User: The target is the lipopolysaccharide assembly protein from Hydrogenivirga.

Target sequence: MRVIPLALALYFSLVFSEPFCIKGVENDTREPYLNYALLKTVEKAVLEIGGELRCEGDAKGILIRIKNFKETPIAYTPQQRVSSYNLNLSFEVVVGDRSFSLSGVVPYSLVSGGLGDIPRRRAIDDLLDKIYLDLLQNLRR

Starting minibinder: YKTIYNLPMASPEAYALLDELYDAMYTASEEEWEELASKIRRYARRKGDKTLLRRVDVAVRDYRHYLANQ

Predicted complex (target, then binder):
Amino acid sequence: MRVIPLALALYFSLVFSEPFCIKGVENDTREPYLNYALLKTVEKAVLEIGGELRCEGDAKGILIRIKNFKETPIAYTPQQRVSSYNLNLSFEVVVGDRSFSLSGVVPYSLVSGGLGDIPRRRAIDDLLDKIYLDLLQNLRR
Amino acid sequence: YKTIYNLPMASPEAYALLDELYDAMYTASEEEWEELASKIRRYARRKGDKTLLRRVDVAVRDYRHYLANQ
Repeated sequence: MRVIPLALALYFSLVFSEPFCIKGVENDTREPYLNYALLKTVEKAVLEIGGELRCEGDAKGILIRIKNFKETPIAYTPQQRVSSYNLNLSFEVVVGDRSFSLSGVVPYSLVSGGLGDIPRRRAIDDLLDKIYLDLLQNLRR
Repeated sequence: YKTIYNLPMASPEAYALLDELYDAMYTASEEEWEELASKIRRYARRKGDKTLLRRVDVAVRDYRHYLANQ
């Protein structure tokens, strides 16, 4: 290859994106929603930094490893049932030959009246939103 | 346990369906959830969307783990 014509070079500049493939989520916790939540968050981040998501060729692999997921009671009802938790999450992102870790904590309260685990799911989403800019910054490195 | 994806990105419509499926984990009965998963599988088969079929399989596995840890 001697010289790429200017039109062809401009075309590659307009459409070429660095390819990434999210290989998986390692999750030893009791909360399987983390798999989906982390996958979506990292996919969104890859697209926002200008990357492409595909798993063929020489795409840069991403592996997400959950390091800690802990809910610590912080308040109780008069009947001695937990009414609020601090939710702690930390995870490692391995990108190609480098890695970085992110962590966060959010409180959430249980709601009487049968909403189930909706507050926990919302807390997971809120935590990931809080650390999202850090995720973008670390992916750009 | 680990969840392995190695999948191309799902389409925006497929993500909307998967969002609904994962949201229902917390609000639907088991019977209602399985019905929703079946509807999404039928949609994926009709479209020939093998990625969505595999993503639903992953969601079913995640749901079973959710039920086991209640």

Everything said here about structures and binding is computed, not measured.

What happens with p.Thr3Val in the binder's first strand and p.Leu18His in its first helix?

Model: The pair is a large predicted loss against the starting design, our initial reference. Val3 keeps the backbone hydrogen bond to target Val25 but lacks the hydroxyl that bonded to target Asn35. His18 still rests against target Tyr36, though it is more polar than leucine, and binder Asp19 loses a backbone hydrogen bond to that tyrosine. Either edit could be responsible.

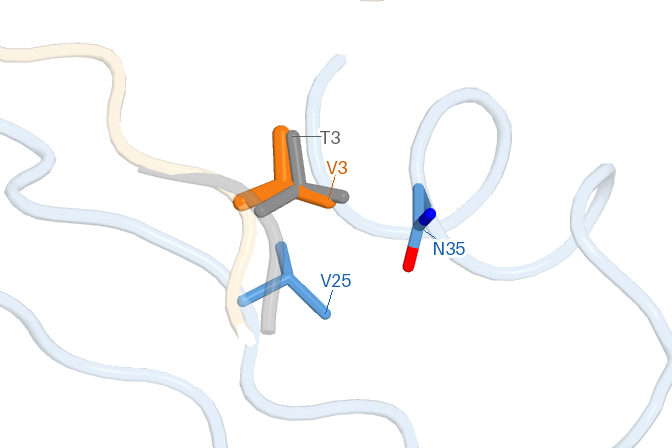
The p.Thr3Val site with target Val25 and Asn35, showing the old side chain in gray, the new in orange and target residues in blue. Here and below, any dashes link polar atoms that lie close in one sampled model; the discussion ignores those that don't recur across predictions.

User: And p.Thr3Phe alone?

Model: It scores below the reference. The ring lies against target Asn35 instead of hydrogen bonding to it. Binder Tyr1 also loses its bond to Asn35, and binder Asn6 its backbone pairing with target Ile22, suggesting that the bulk disturbs the strand.

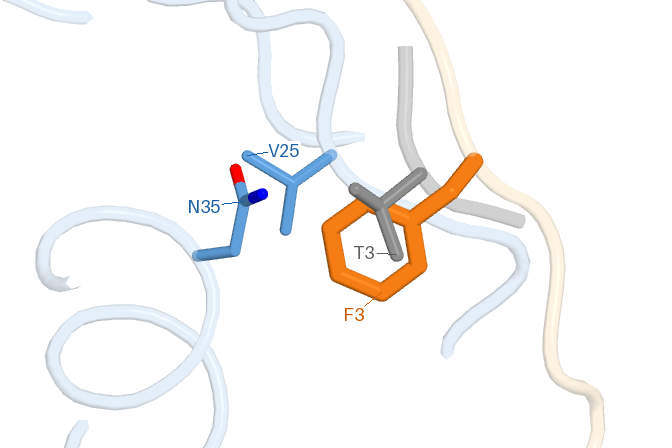
Position 3 after p.Thr3Phe, beside target Val25 and Asn35.

User: How about p.Leu18Tyr with p.Tyr66Phe, in the first and third helices?

Model: This is computed to be strongly unfavorable. In the reference, Leu18 touches target Tyr36 and Tyr66 touches target Pro32. The edited binder cannot be placed reliably, so there are no new contacts to interpret. Crowding at position 18 is possible, but so is a cost from removing the hydroxyl at 66.

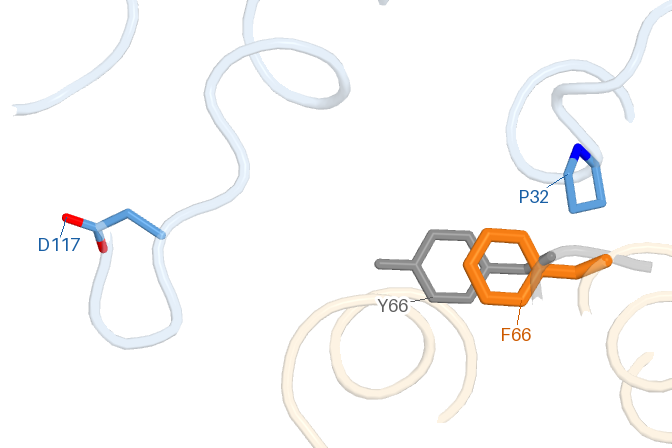
The p.Tyr66Phe site with target Pro32 and Asp117.

User: What does p.Arg45Glu do in the second helix?

Model: It brings a predicted gain and becomes the reference. Neither side chain makes lasting contact with the target, so the interface offers no explanation. Reversing the charge might suit the binder's own fold or its overall electrostatics.

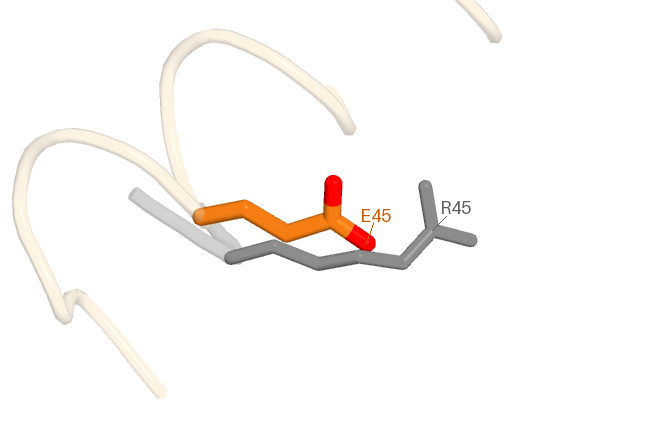
The p.Arg45Glu site, with no target residue near enough to draw.

User: What about p.Tyr1Phe plus p.Tyr15Leu?

Model: Together they are computed to be unfavorable. Phe1 retains the backbone bonds to target Asn27 and Asp28 but gives up the hydrogen bond to target Asn35. In the first helix, Tyr15 lay against target Tyr36 and Lys40 and bonded to target Glu43, whereas the shorter, nonpolar leucine only grazes Tyr36. That looks the greater sacrifice, though this design cannot separate the two.

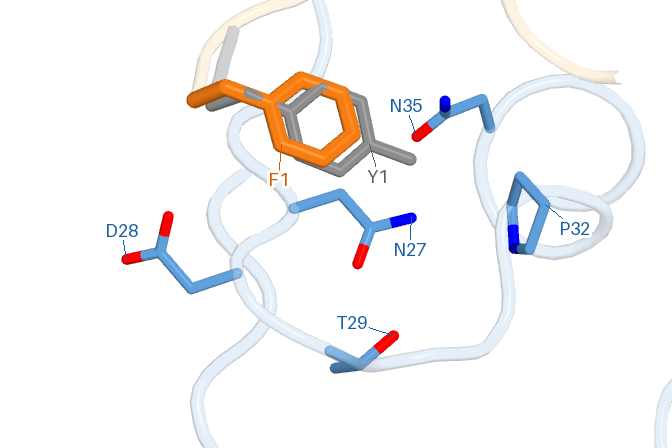
The p.Tyr1Phe site among target Asn27, Asp28, Pro32 and Asn35.

User: And p.Tyr5Trp, in the loop after the strand?

Model: That design scores far below the reference. Tyr5 nestled against target Gly24, Val25 and Leu39 and hydrogen bonded to the backbone of target Asn35. Tryptophan keeps only the backbone pairing with target Lys23, and binder Asn6 loses its pairing with target Ile22. The larger ring probably does not fit this space between the target's strand and helix.

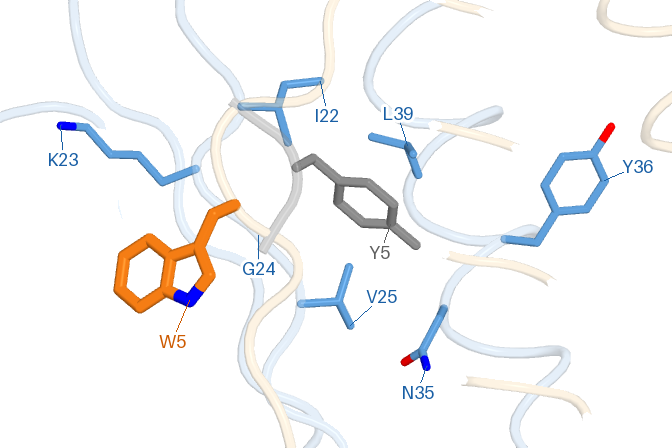
The p.Tyr5Trp site with target Lys23, Gly24, Val25, Asn35 and Leu39.

User: Further along that loop, what of p.Leu7Ser and p.Met9Gly?

Model: They are computed to be favorable, and both are carried forward. Leu7 only brushed target Cys55, and serine stays similarly peripheral. Glycine gives up methionine's packing against target Leu47 and Leu53. Elsewhere, binder Arg55 gains contact with target Leu39, while binder Tyr5 loses its bond to target Asn35 and binder Tyr66 leaves target Pro32. These contacts do not readily explain the gain; a more flexible loop may let the binder settle better.

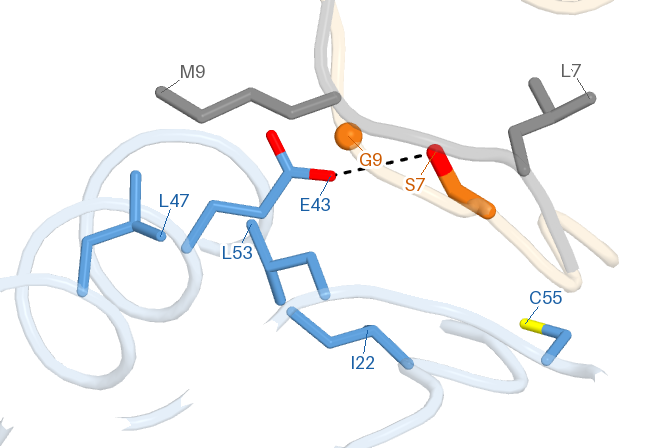
The p.Leu7Ser and p.Met9Gly sites with target Ile22, Glu43, Leu47, Leu53 and Cys55.

User: How does p.Asp62Leu fare in the third helix?

Model: The result is a large predicted loss. Asp62 sat against target Pro32 and hydrogen bonded to target Asn35, while leucine merely touches Asn35. Binder Tyr1 loses its bond there too, and binder Tyr66 trades a bond to target Asp117 for contact with Pro32. A hydrophobic side chain seems poorly suited to this polar cluster.

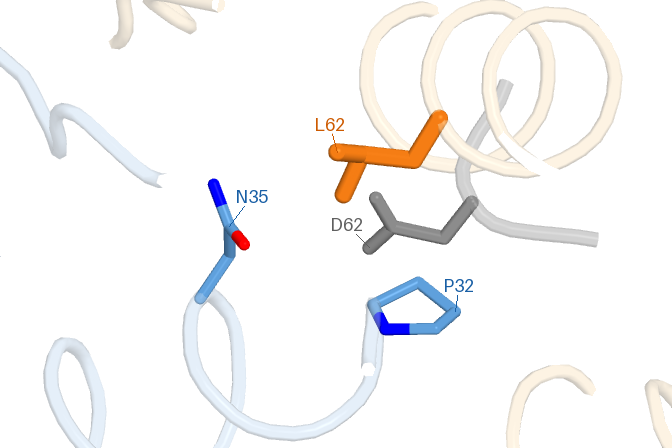
The p.Asp62Leu site beside target Pro32 and Asn35.

User: What about p.Met25Val with p.Tyr26His, both in the first helix?

Model: This design scores below the reference. Position 25 hardly reaches the target with either residue. Tyr26 bonded to target Glu31 and lay against target Asp117 and Arg121; histidine bonds to Asp117 but loses the other two. Its shorter reach may matter, as may valine's weaker preference for helices.

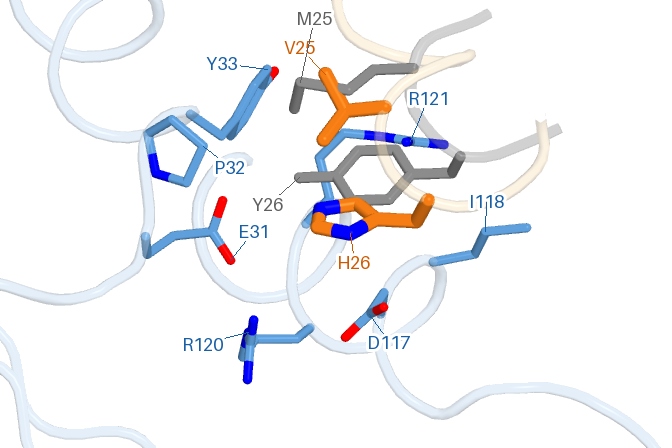
The p.Met25Val and p.Tyr26His sites with target Glu31, Pro32, Tyr33, Asp117 and Arg121.

User: And p.Tyr22Trp in the same helix?

Model: It is a predicted loss. Tryptophan keeps the contacts with target Tyr33 and Tyr36 and adds target Pro32, but a backbone hydrogen bond involving target Arg121 disappears. Binder Tyr1 and Asn6 also lose contacts, so the larger ring may shift the binder at the strand's expense.

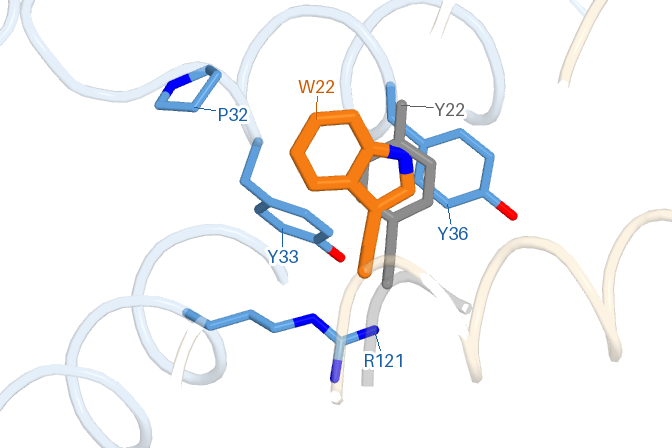
The p.Tyr22Trp site with target Pro32, Tyr33, Tyr36 and Arg121.

User: What happens with p.Tyr1Leu and p.Tyr5Lys?

Model: The combination is computed to be very unfavorable. Leu1 loses the backbone bonds to target Asn27 and Asp28, and Lys5 only skims target Lys23. Between them, binder Thr3 separates from target Val25, so the strand pairing comes apart. A charge replacing the ring beside target Val25 and Leu39 is a plausible cause, but Leu1 may contribute.

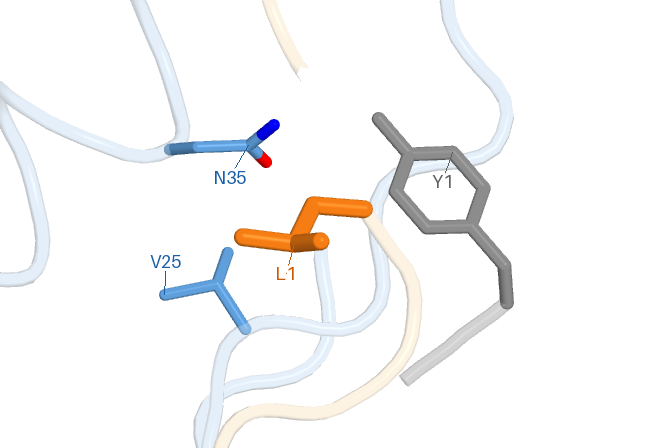
The p.Tyr1Leu site with target Val25 and Asn35, the old binder laid onto the new pose.

User: How about p.Tyr1Phe with p.Tyr66Leu?

Model: It scores about level with the reference, which stays unchanged. Phe1 keeps its backbone bonds to target Asn27 and Asp28, without the bond to target Asn35. Leu66 replaces a hydrogen bond to target Asp117 with packing against target Pro32. Neither hydroxyl seems essential, which points toward Tyr15 in the earlier design containing Phe1.

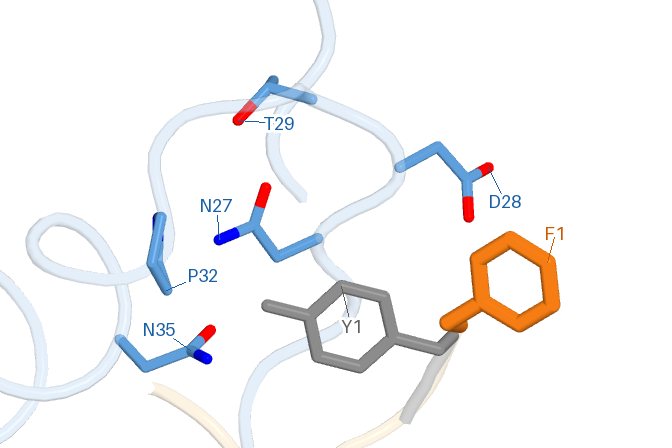
Position 1 after p.Tyr1Phe, with target Asn27, Asp28, Pro32 and Asn35.

User: And p.Thr3Phe together with p.Asp62Ser?

Model: Here the predicted loss is large. Phe3 leans on target Asn27 and Asn35 but no longer hydrogen bonds to the latter. Ser62 keeps its bond to Asn35 while losing target Pro32. Phe3 was already unfavorable alone, so serine's share is uncertain.

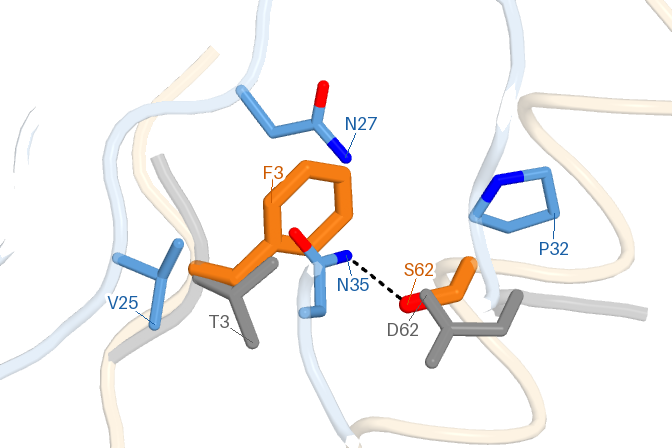
The p.Thr3Phe and p.Asp62Ser sites with target Val25, Asn27, Pro32 and Asn35.

User: What of p.Ile4Phe in the strand, with p.Asp62Asn?

Model: They score well below the reference. Position 4 only brushes target Lys23 and Gly24, before and after. Asn62 still bonds to target Asn35 but loses target Pro32, and binder Tyr66 releases target Asp117. Aspartate's charge may matter beyond that hydrogen bond, although an effect of Phe4 cannot be excluded.

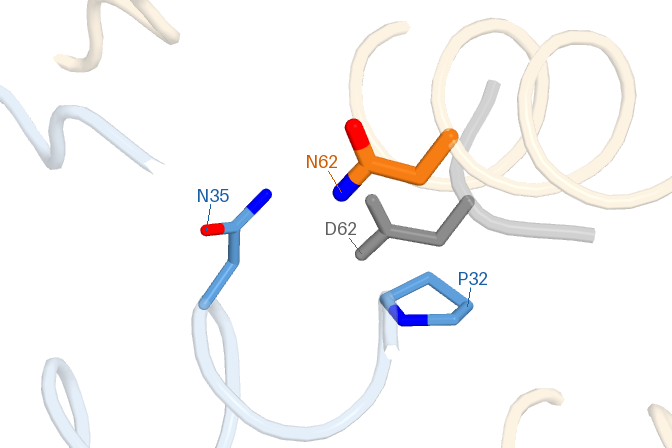
The p.Asp62Asn site beside target Pro32 and Asn35.

User: How do p.Asn6Thr and p.Tyr66Thr fare?

Model: They are computed to be strongly unfavorable. Asn6 paired its backbone with target Ile22 and Lys23, whereas threonine only grazes target Cys55. Asparagine readily adopts backbone angles that branched threonine resists, which could explain this. Thr66 loses the bond to target Asp117 without gaining firm packing, and binder Tyr26 and Asp62 also lose hydrogen bonds, so the damage may come from both sites.

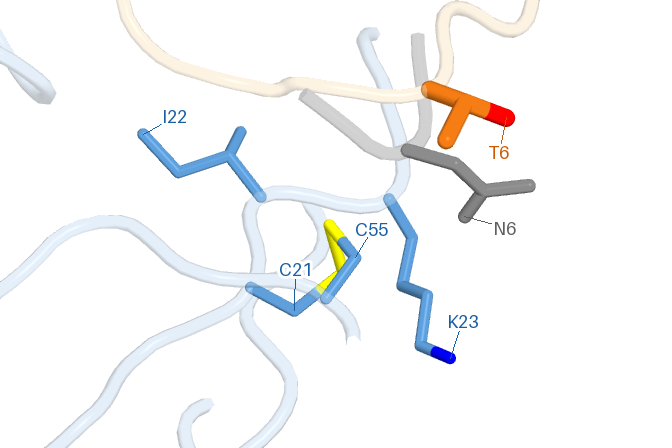
The p.Asn6Thr site with target Cys21, Ile22, Lys23 and Cys55.

User: What about p.Tyr1Met and p.Lys2Leu?

Model: This pair scores above the reference and replaces it. Met1 preserves the backbone bonds to target Asn27 and Asp28, though the bond to target Asn35 goes. Lys2 touched only target Glu26, while leucine covers target Gly24, Val25 and Glu26. Broader nonpolar packing along the strand may account for the gain, but neither edit appears alone.

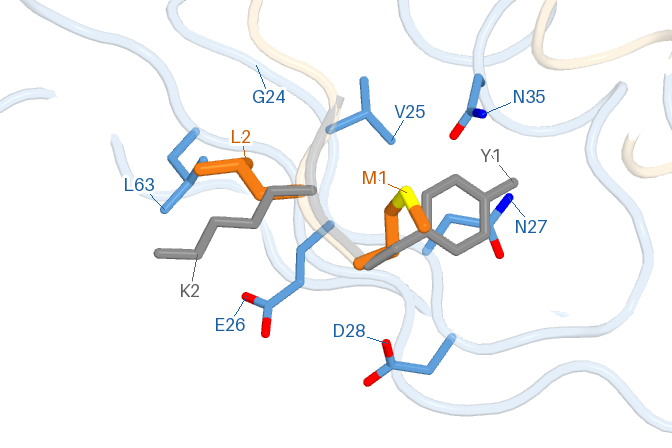
The p.Tyr1Met and p.Lys2Leu sites along target Gly24 to Asp28, with Asn35 and Leu63.

User: And p.Thr3His with p.Asp62Ser?

Model: That is a large predicted loss. His3 keeps the pairing with target Val25 and adds a hydrogen bond to target Asn35, which Thr3 lacks in this reference. Ser62 also bonds to Asn35 but loses target Pro32, and binder Asn69 lets go of target Arg30. Bonding to Asn35 appears insufficient to offset extra bulk at 3, the missing aspartate, or both.

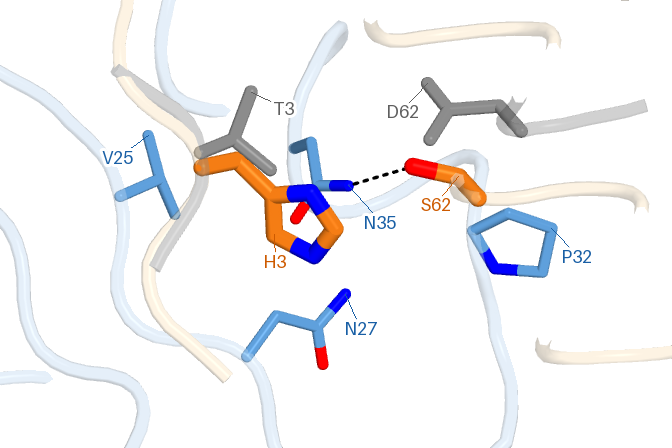
The p.Thr3His and p.Asp62Ser sites with target Val25, Asn27, Pro32 and Asn35.

User: Which design is best overall, and what does this target want?

Model: The best carries p.Tyr1Met, p.Lys2Leu, p.Leu7Ser, p.Met9Gly and p.Arg45Glu. It scores far above the start, with a confidently predicted interface.

Final sequence: MLTIYNSPGASPEAYALLDELYDAMYTASEEEWEELASKIRRYAERKGDKTLLRRVDVAVRDYRHYLANQ

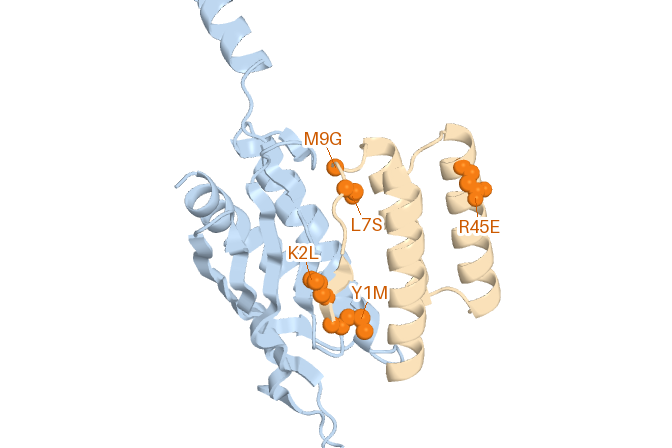
The final complex, with the target pale blue, the binder pale orange and side chains differing from the start as orange spheres.

The predictions favor a binder whose opening residues pair backbones with target Ile22 to Asp28. Position 1 has some latitude while those bonds hold. Leucine suits position 2, small threonine position 3, tyrosine position 5 against target Val25 and Leu39, and asparagine position 6. Small loop residues at 7 and 9 and glutamate at 45 are also favored, for less evident reasons.

In the first helix, they favor binder Tyr15, Leu18 and Tyr22 around target Tyr36, with binder Tyr26 reaching target Glu31. Binder Asp19, Asp23 and Arg55 form modelled salt bridges with target Lys40, Arg121 and Glu43, respectively, though none is edited here. Position 62 favors aspartate against target Pro32 and Asn35, since every design replacing it scores far lower, while position 66 appears to tolerate leucine.

The predictions argue against larger rings at binder positions 3, 5 and 22 and, less certainly, against shortening Tyr15 or Tyr26. Added contacts tend not to help when the strand pairing weakens in exchange.